# Exploring a nanobody interface through mutation

The target is a GIY-YIG domain-containing protein from Alphaproteobacteria.

Target sequence: MREGAKGGWVYIMADRYRGTIYVGVTADIVARVDHHKRGIGSDFCARYGLGRLVWMEFGEDIRACIEQEKRLKRWRRAWKFDLIERDNPLWRDISETAV

Starting nanobody, numbered sequentially rather than by an antibody scheme: EVQLVESGGGLVQPGGSLRLSCAASGFTIRHYTMYWVRQAPGKGLEWVSEISLILNPKKYPQSVRGRFTISRDNAKNTLYLQMNSLRPEDTAVYYCAKRTGLLPIYDGPLDGLVRGQGTLVTVSS

The two are predicted to dock like this:
Amino acid sequence: MREGAKGGWVYIMADRYRGTIYVGVTADIVARVDHHKRGIGSDFCARYGLGRLVWMEFGEDIRACIEQEKRLKRWRRAWKFDLIERDNPLWRDISETAV
Amino acid sequence: EVQLVESGGGLVQPGGSLRLSCAASGFTIRHYTMYWVRQAPGKGLEWVSEISLILNPKKYPQSVRGRFTISRDNAKNTLYLQMNSLRPEDTAVYYCAKRTGLLPIYDGPLDGLVRGQGTLVTVSS
Repeated sequence: MREGAKGGWVYIMADRYRGTIYVGVTADIVARVDHHKRGIGSDFCARYGLGRLVWMEFGEDIRACIEQEKRLKRWRRAWKFDLIERDNPLWRDISETAV
Repeated sequence: EVQLVESGGGLVQPGGSLRLSCAASGFTIRHYTMYWVRQAPGKGLEWVSEISLILNPKKYPQSVRGRFTISRDNAKNTLYLQMNSLRPEDTAVYYCAKRTGLLPIYDGPLDGLVRGQGTLVTVSS
């Protein structure tokens, strides 16, 4: 049984359309995105002003999400853009749908 | 235990309509991109519709566009497929599905899907 192993989110933040991106993982996407928007989510996001949530995906096991985050971070930039644009071609901020 | 249970299939005349339902348990459908796929007799699986987690875009292949509508009711954890203007070539077992892993690790649109037992739709005069 996976008690104590909660689900999680792998996500991508950006500053603008096809701009600088940050890949992250969290158990609480609403709180984590709020921290990014307030400039306290990561040093990288704060430095580059990455306040737009452009992609997210849920996993049942946060540990698997962490491994997926590591894999996604190694992806070519073009592949990450394709991932985002499959469902969010205009890179709109989707934080309102993260609830 | 992840479960998907399809229902609402049956015999219908060409031009008719059916609404399929998919009751999900063991996971929350709102967290996932959900799919309908179908398998006609003697054929492989064919993607029929998709409703995305992100911005809720709904996607359809040309063969069903304008005739089929995917939707979901997150409070009931239930996925739907409204099928209108049915044709004999729509005859198939219809499955709802979700992916087992995180996109886009998989290459094909049908790779890594978990689906239910299906519900048979027969379109015949």

Every structure and every effect on binding described here is a computed prediction, not a measurement.

## I29->F

What happens when the binder's CDR1 takes a larger, aromatic side chain through I29->F?

Prediction: The mutation is computed to be favorable, and this variant becomes the incumbent, the design on which the next is built. Neither side chain makes lasting contact with the target, and neighboring binder R30 stops resting against target V99. The contacts do not explain the gain.

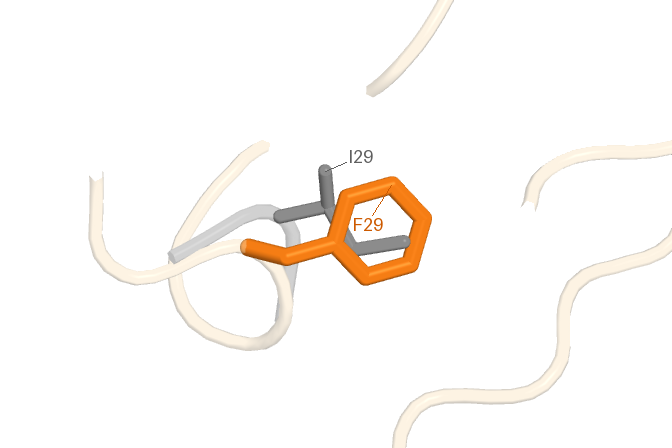
I29->F, with the old side chain gray and the new one orange; target residues, blue in close-ups, are too distant to be drawn here. Dashes in these pictures mark polar contacts in a single prediction; the description keeps to bonds found in a majority of the models.

## R30->N, S52->G and L102->V

Suppose each binding loop gets a smaller residue: what follows from R30->N, S52->G and L102->V?

Prediction: Predicted affinity falls sharply, and the incumbent stays. Beforehand, binder R30 hydrogen-bonds to the backbone of target V99, binder S52 hydrogen-bonds to target D87, and binder L102 lies against target E57, G59, A64, C65 and Q68. The variant cannot be placed reliably on the target. Trimming all these sites may remove too much support, but no single mutation can be blamed.

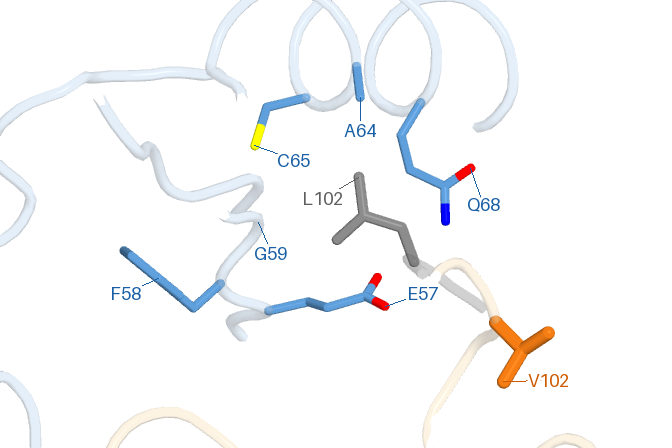
L102->V, with the variant laid onto the earlier design's pose, beside target E57, F58, G59, A64, C65 and Q68.

## L102->F and I105->L

How does the binder fare with L102->F and I105->L, which keep both CDR3 positions hydrophobic?

Prediction: The pair is expected to help and is carried forward. Binder F102 keeps the leucine's partners and also reaches target V10. Where binder I105 meets only target W75, the new leucine adds target W79 and D82, and binder L103 now leans on target R86. Fuller packing plausibly accounts for the gain, though the credit cannot be divided.

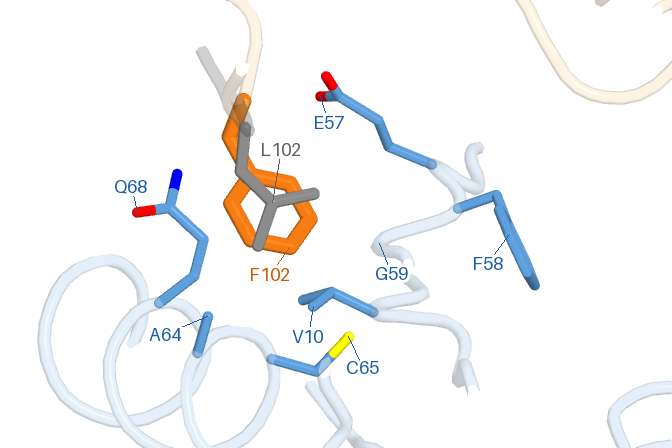
L102->F among target V10, E57, F58, G59, A64, C65 and Q68.

## K98->N

Does charge at the base of the binder's CDR3 matter, as K98->N removes it?

Prediction: This variant is a poorer predicted binder, so K98 stays. The lysine only grazes target E60, while the shorter, neutral asparagine has no stable partner. Opposite charges attract even without close packing, so the likely cost is a lost pull toward that glutamate.

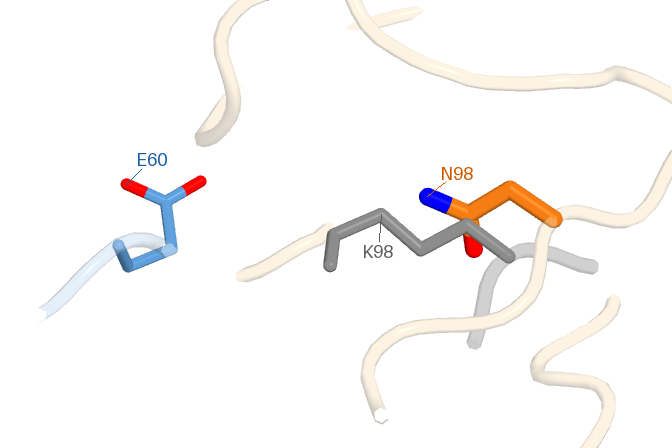
K98->N near target E60.

## F102->V and Y106->P

What if two CDR3 aromatic rings are replaced, through F102->V and Y106->P?

Prediction: The combination is computed to be strongly unfavorable and is dropped. Of the broad target patch covered by binder F102, valine only brushes E57. Binder position 106 has no persistent contact before or after. Binder L103 picks up target Q68, L72 and W75, while CDR2 loses contacts with target M56, D87 and N88. This suggests a shift across the interface, to which either mutation could contribute.

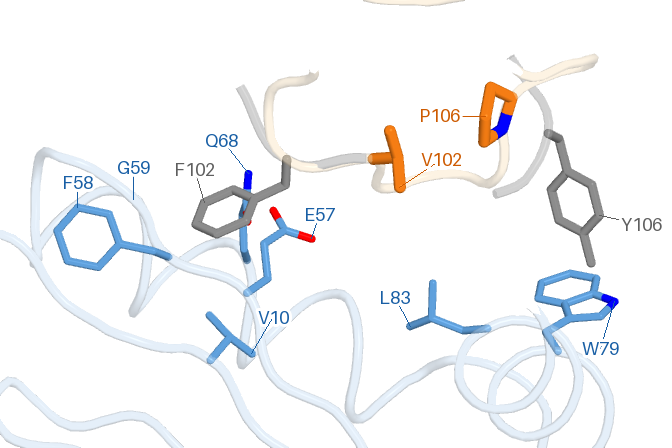
F102->V and Y106->P, with target V10, E57, F58, G59, Q68, W79 and L83.

## H31->R, Y32->K and F102->T

What do positive charges in CDR1, H31->R and Y32->K, do alongside F102->T in CDR3?

Prediction: They are expected to hurt badly, and the incumbent holds. In the incumbent, binder H31 sits against target W9 and F58, while binder Y32 meets target F58 and hydrogen-bonds to target E60. No trustworthy arrangement emerges for the variant. Losing these rings together with binder F102 probably strips away too much packing surface.

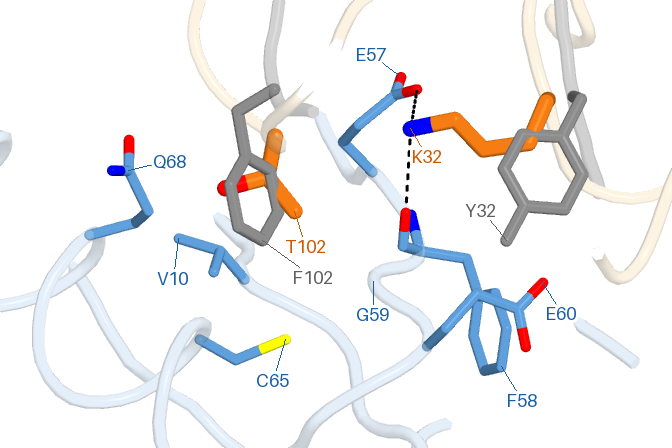
F102->T and Y32->K, with target V10, E57, F58, G59, E60, C65 and Q68.

## L53->N, P57->V and D107->G

Which way does the balance tip with L53->N and P57->V in CDR2 and D107->G in CDR3?

Prediction: Predicted affinity rises, and all three mutations join the incumbent. Binder L53 lies against target W9 and M56, whereas the asparagine only skims that tryptophan. Binder V57 retains the proline's contact with target D87, and binder position 107 has no regular partner either way. Binder S52 also loses its hydrogen bond to target D87, so the contacts leave this improvement unexplained.

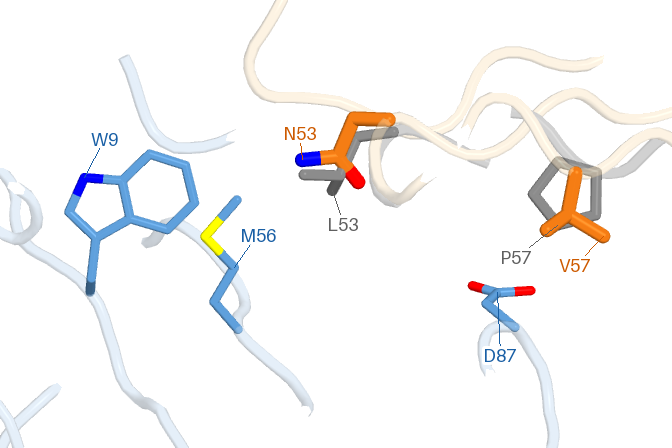
L53->N and P57->V beside target W9, M56 and D87.

## Y32->D, G101->Y and L103->N

What should we expect from Y32->D in CDR1 with G101->Y and L103->N in CDR3?

Prediction: The result is a far poorer predicted binder and is set aside. Binder D32 puts a negative charge near target E60, where tyrosine offers a hydrogen bond. Binder N103 loses the leucine's contact with target R86 and its backbone hydrogen bond to target E57. Binder Y101 lacks even the glycine's faint touch on that glutamate. Repulsion and lost CDR3 contacts may both contribute.

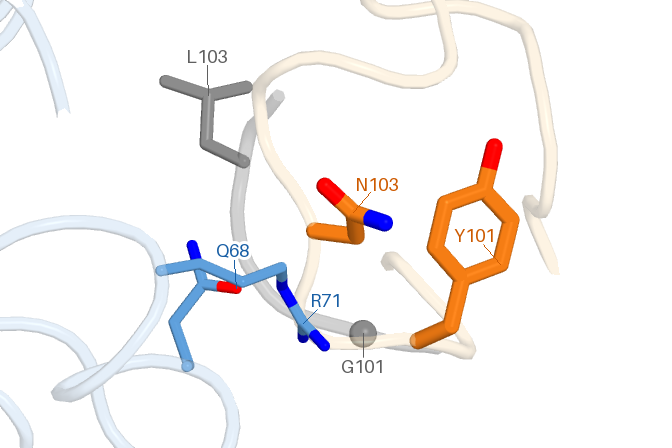
L103->N and G101->Y, with the old binder laid onto the new pose, near target Q68 and R71.

## Y32->N, I54->L and P104->G

How does the interface respond to a mutation in each loop, Y32->N, I54->L and P104->G?

Prediction: The set is computed to be unfavorable, and none is kept. Binder N32 hardly reaches target F58 and E60, giving up the tyrosine's packing and hydrogen bond. Binder L54 still meets target M56 and I94, though binder L55 loses target R92. Binder position 104 stays unengaged, but glycine could loosen the loop. The missing ring is a plausible cause, although it is not isolated.

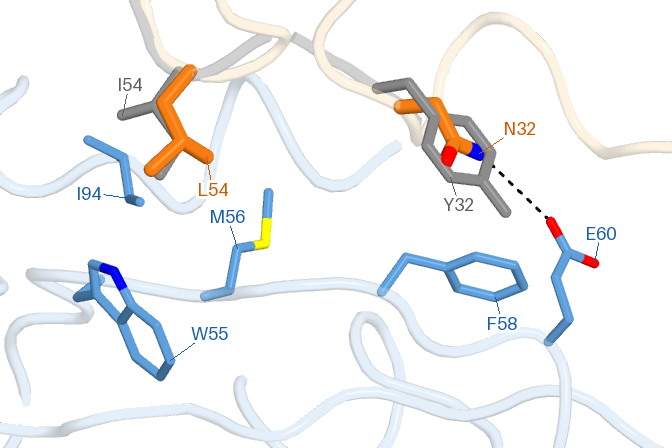
I54->L and Y32->N, with target W55, M56, F58, E60 and I94.

## F102->I

What does a branched aliphatic side chain do in place of a CDR3 ring, with F102->I alone?

Prediction: Predicted affinity falls, so phenylalanine remains. Isoleucine keeps target E57, C65 and Q68 but loses V10, G59 and A64. Nearby, binder L103 gains a backbone hydrogen bond to target Q68 while leaving R86, and binder L105 trades target W79 for Q68 and R71. Hydrophobicity alone seems insufficient here, and the ring's reach and flat shape probably matter.

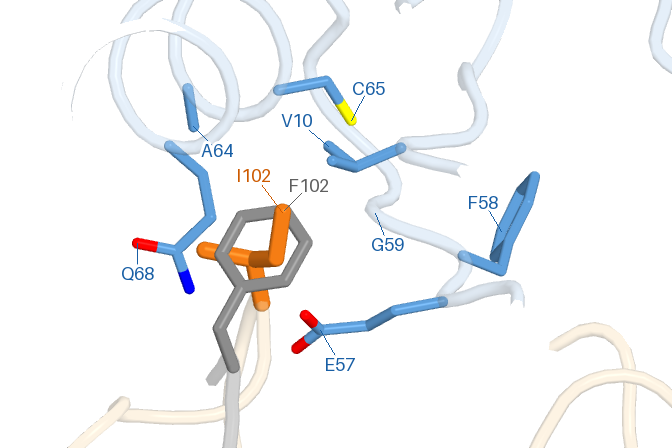
F102->I among target V10, E57, F58, G59, A64, C65 and Q68.

## R30->I

What comes of exchanging a charged CDR1 residue for a hydrophobic one, R30->I?

Prediction: Predicted affinity is essentially unchanged, and the incumbent keeps R30. Isoleucine settles against target V99, which arginine only brushes, and binder K98 gains a salt bridge with target E60. Added contacts need not add up to a better design.

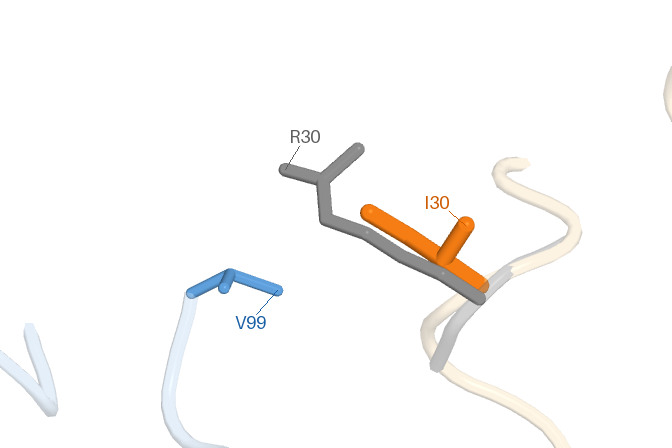
R30->I beside target V99.

## N53->D

Does it matter if a CDR2 amide becomes an acid of similar size, N53->D?

Prediction: The mutation is expected to hurt and is not adopted. The asparagine's light contact with target W9 disappears, and binder L55 parts from target R92. Since leucine and asparagine both appear here in incumbents, the trouble may be an unpaired charge near a nonpolar surface.

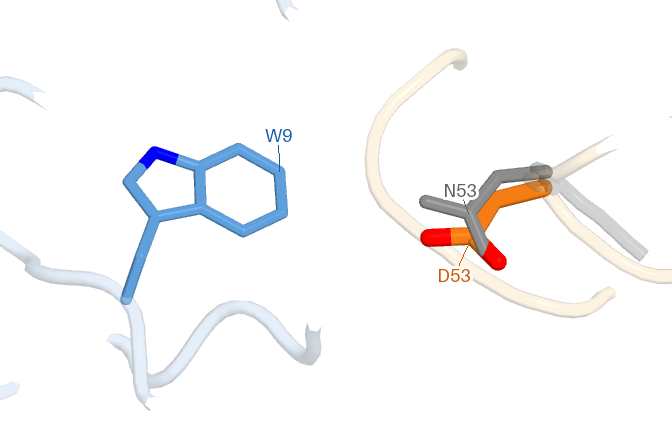
N53->D near target W9.

## Y32->F, V57->G and G108->D

What is the combined effect of Y32->F in CDR1, V57->G in CDR2 and G108->D in CDR3?

Prediction: This variant is a better predicted binder and becomes the incumbent. Binder F32 stays against target F58 and E60 without the tyrosine's hydrogen bond. Binder G57 gives up target D87, and binder position 108 has no consistent contact in either form. Elsewhere, binder K98 forms a salt bridge with target E60, while binder K59 and L105 gain packing against target R86 and D82, respectively. The hydroxyl appears dispensable, but which mutation drives the gain is unresolved.

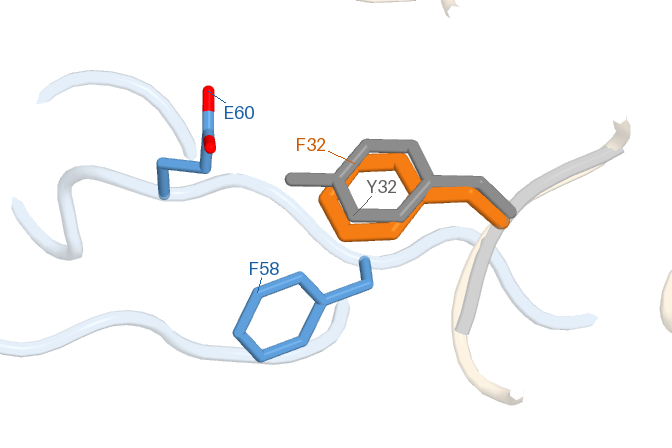
Y32->F beside target F58 and E60.

## F102->V

How does F102->V behave in CDR3 when no other mutation accompanies it?

Prediction: Predicted affinity falls steeply, and F102 is retained. Valine reaches target A64, C65 and Q68 but misses V10, E57 and G59. Binder L103 loses target R86, and binder L105 loses target D82 and L83. New contacts, including those from CDR2 to target D87, do not compensate. Valine is probably too short to fill this site.

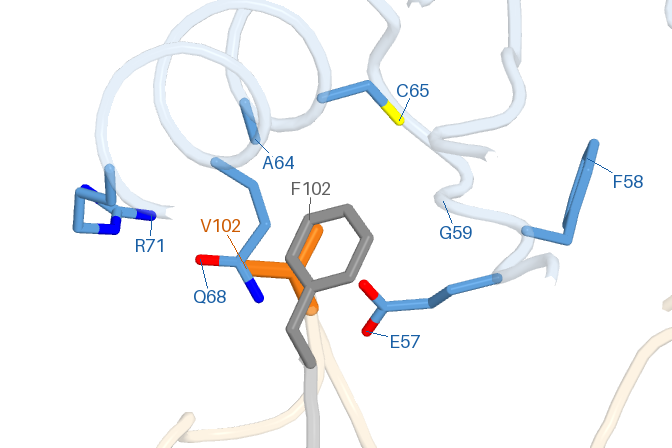
F102->V, with target E57, F58, G59, A64, C65, Q68 and R71.

## F102->Q

And what of a flexible, polar side chain at the same binder position, F102->Q?

Prediction: Glutamine is computed to be highly unfavorable, leaving the incumbent in place. Like valine, it meets only target A64, C65 and Q68, and the neighboring leucines again lose target R86, D82 and L83. Extra length evidently does not replace a broad nonpolar ring, which may also position the rest of CDR3.

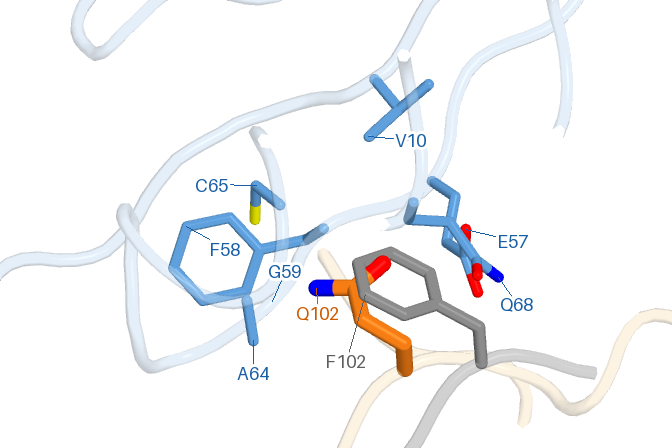
F102->Q among target V10, E57, F58, G59, A64, C65 and Q68.

## F32->Y, L105->Y and G107->D

What happens when F32->Y, L105->Y and G107->D add polar groups to CDR1 and CDR3?

Prediction: Together they are expected to hurt, and the incumbent stands. Binder Y32 regains its hydrogen bond to target E60. Binder Y105 hydrogen-bonds to target W79 and D82 but lacks the leucine's packing against D82 and L83. Binder D107 just reaches target R86, and binder Y106 loses its hydrogen bond to target D82. The new bonds may not repay these losses, since polar groups must shed water to form them.

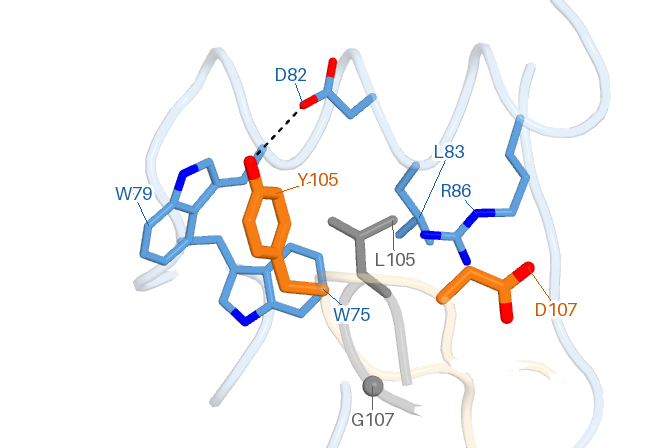
L105->Y and G107->D, with target W75, W79, D82, L83 and R86.

## P109->I

What does replacing a proline late in CDR3 do, as in P109->I?

Prediction: Predicted affinity rises, and the mutation is carried forward. Proline has no sustained contact with the target, and isoleucine makes only a glancing one with target R86. That is little to explain the gain, though lifting proline's backbone constraint might let the loop settle better.

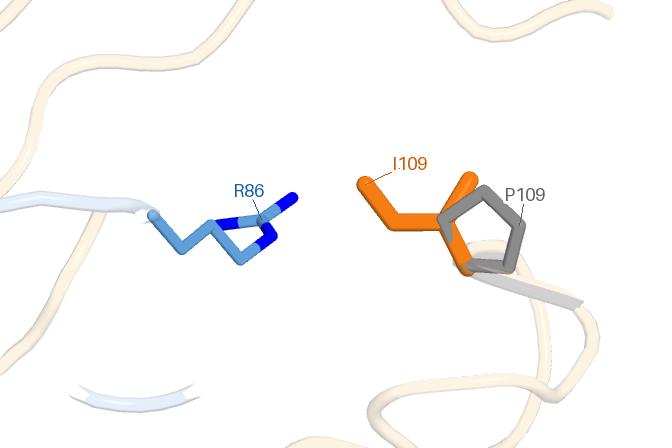
P109->I near target R86.

## L103->G

Binder L103 hydrogen-bonds through its backbone, so what follows when L103->G removes its side chain?

Prediction: The mutation is computed to be unfavorable, and leucine stays. The backbone bond to target E57 survives, but the packing against target R86 goes, as does that arginine's salt bridge with binder E50. Binder P104 gains a backbone hydrogen bond to the arginine and binder L105 gains target W79, without making up the difference. The leucine may help hold target R86 in position.

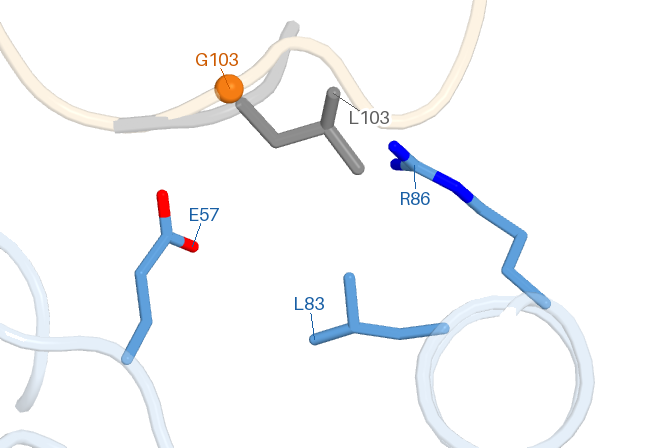
L103->G, with target E57, L83 and R86.

## What the target asks of a binder

The best design overall carries I29->F, Y32->F, L53->N, P57->G (by way of valine), L102->F, I105->L, D107->G, G108->D and P109->I. It is a far better predicted binder than the start, and its interface is modelled with confidence.

Final sequence: EVQLVESGGGLVQPGGSLRLSCAASGFTFRHFTMYWVRQAPGKGLEWVSEISNILNGKKYPQSVRGRFTISRDNAKNTLYLQMNSLRPEDTAVYYCAKRTGFLPLYGDILDGLVRGQGTLVTVSS

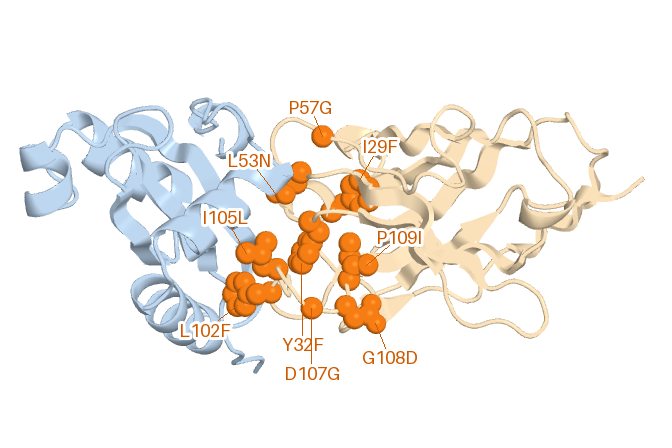
The whole final complex, with the target pale blue, the binder pale orange and side chains that differ from the start as orange spheres.

The predictions most clearly favor phenylalanine at binder position 102, spanning target V10, E57, G59, A64, C65 and Q68. Isoleucine is poorer there, and valine and glutamine are far poorer. They also favor binder L103, with its backbone bonded to target E57 and its side chain against target R86, and a positive binder K98 facing target E60. Binder L105 and Y106 together cover target W75, W79, D82 and L83, though neither is tested alone.

In CDR1, the favored design sets the rings of H31 and F32 against target F58. In CDR2, hydrophobic I54 and L55 meet target I94 and its neighbors, while binder E50, S52 and K59 supply polar partners for target R86 and D87. Binder F29 and I109 are each expected to help despite little or no direct contact.

The predictions argue against shrinking binder residues 102 or 103, replacing the lysine at 98 with asparagine, or placing an acid at 53. With less certainty, since those mutations come in groups, they also disfavor removing the ring at 32 or trading the leucine's packing at 105 for hydrogen bonds.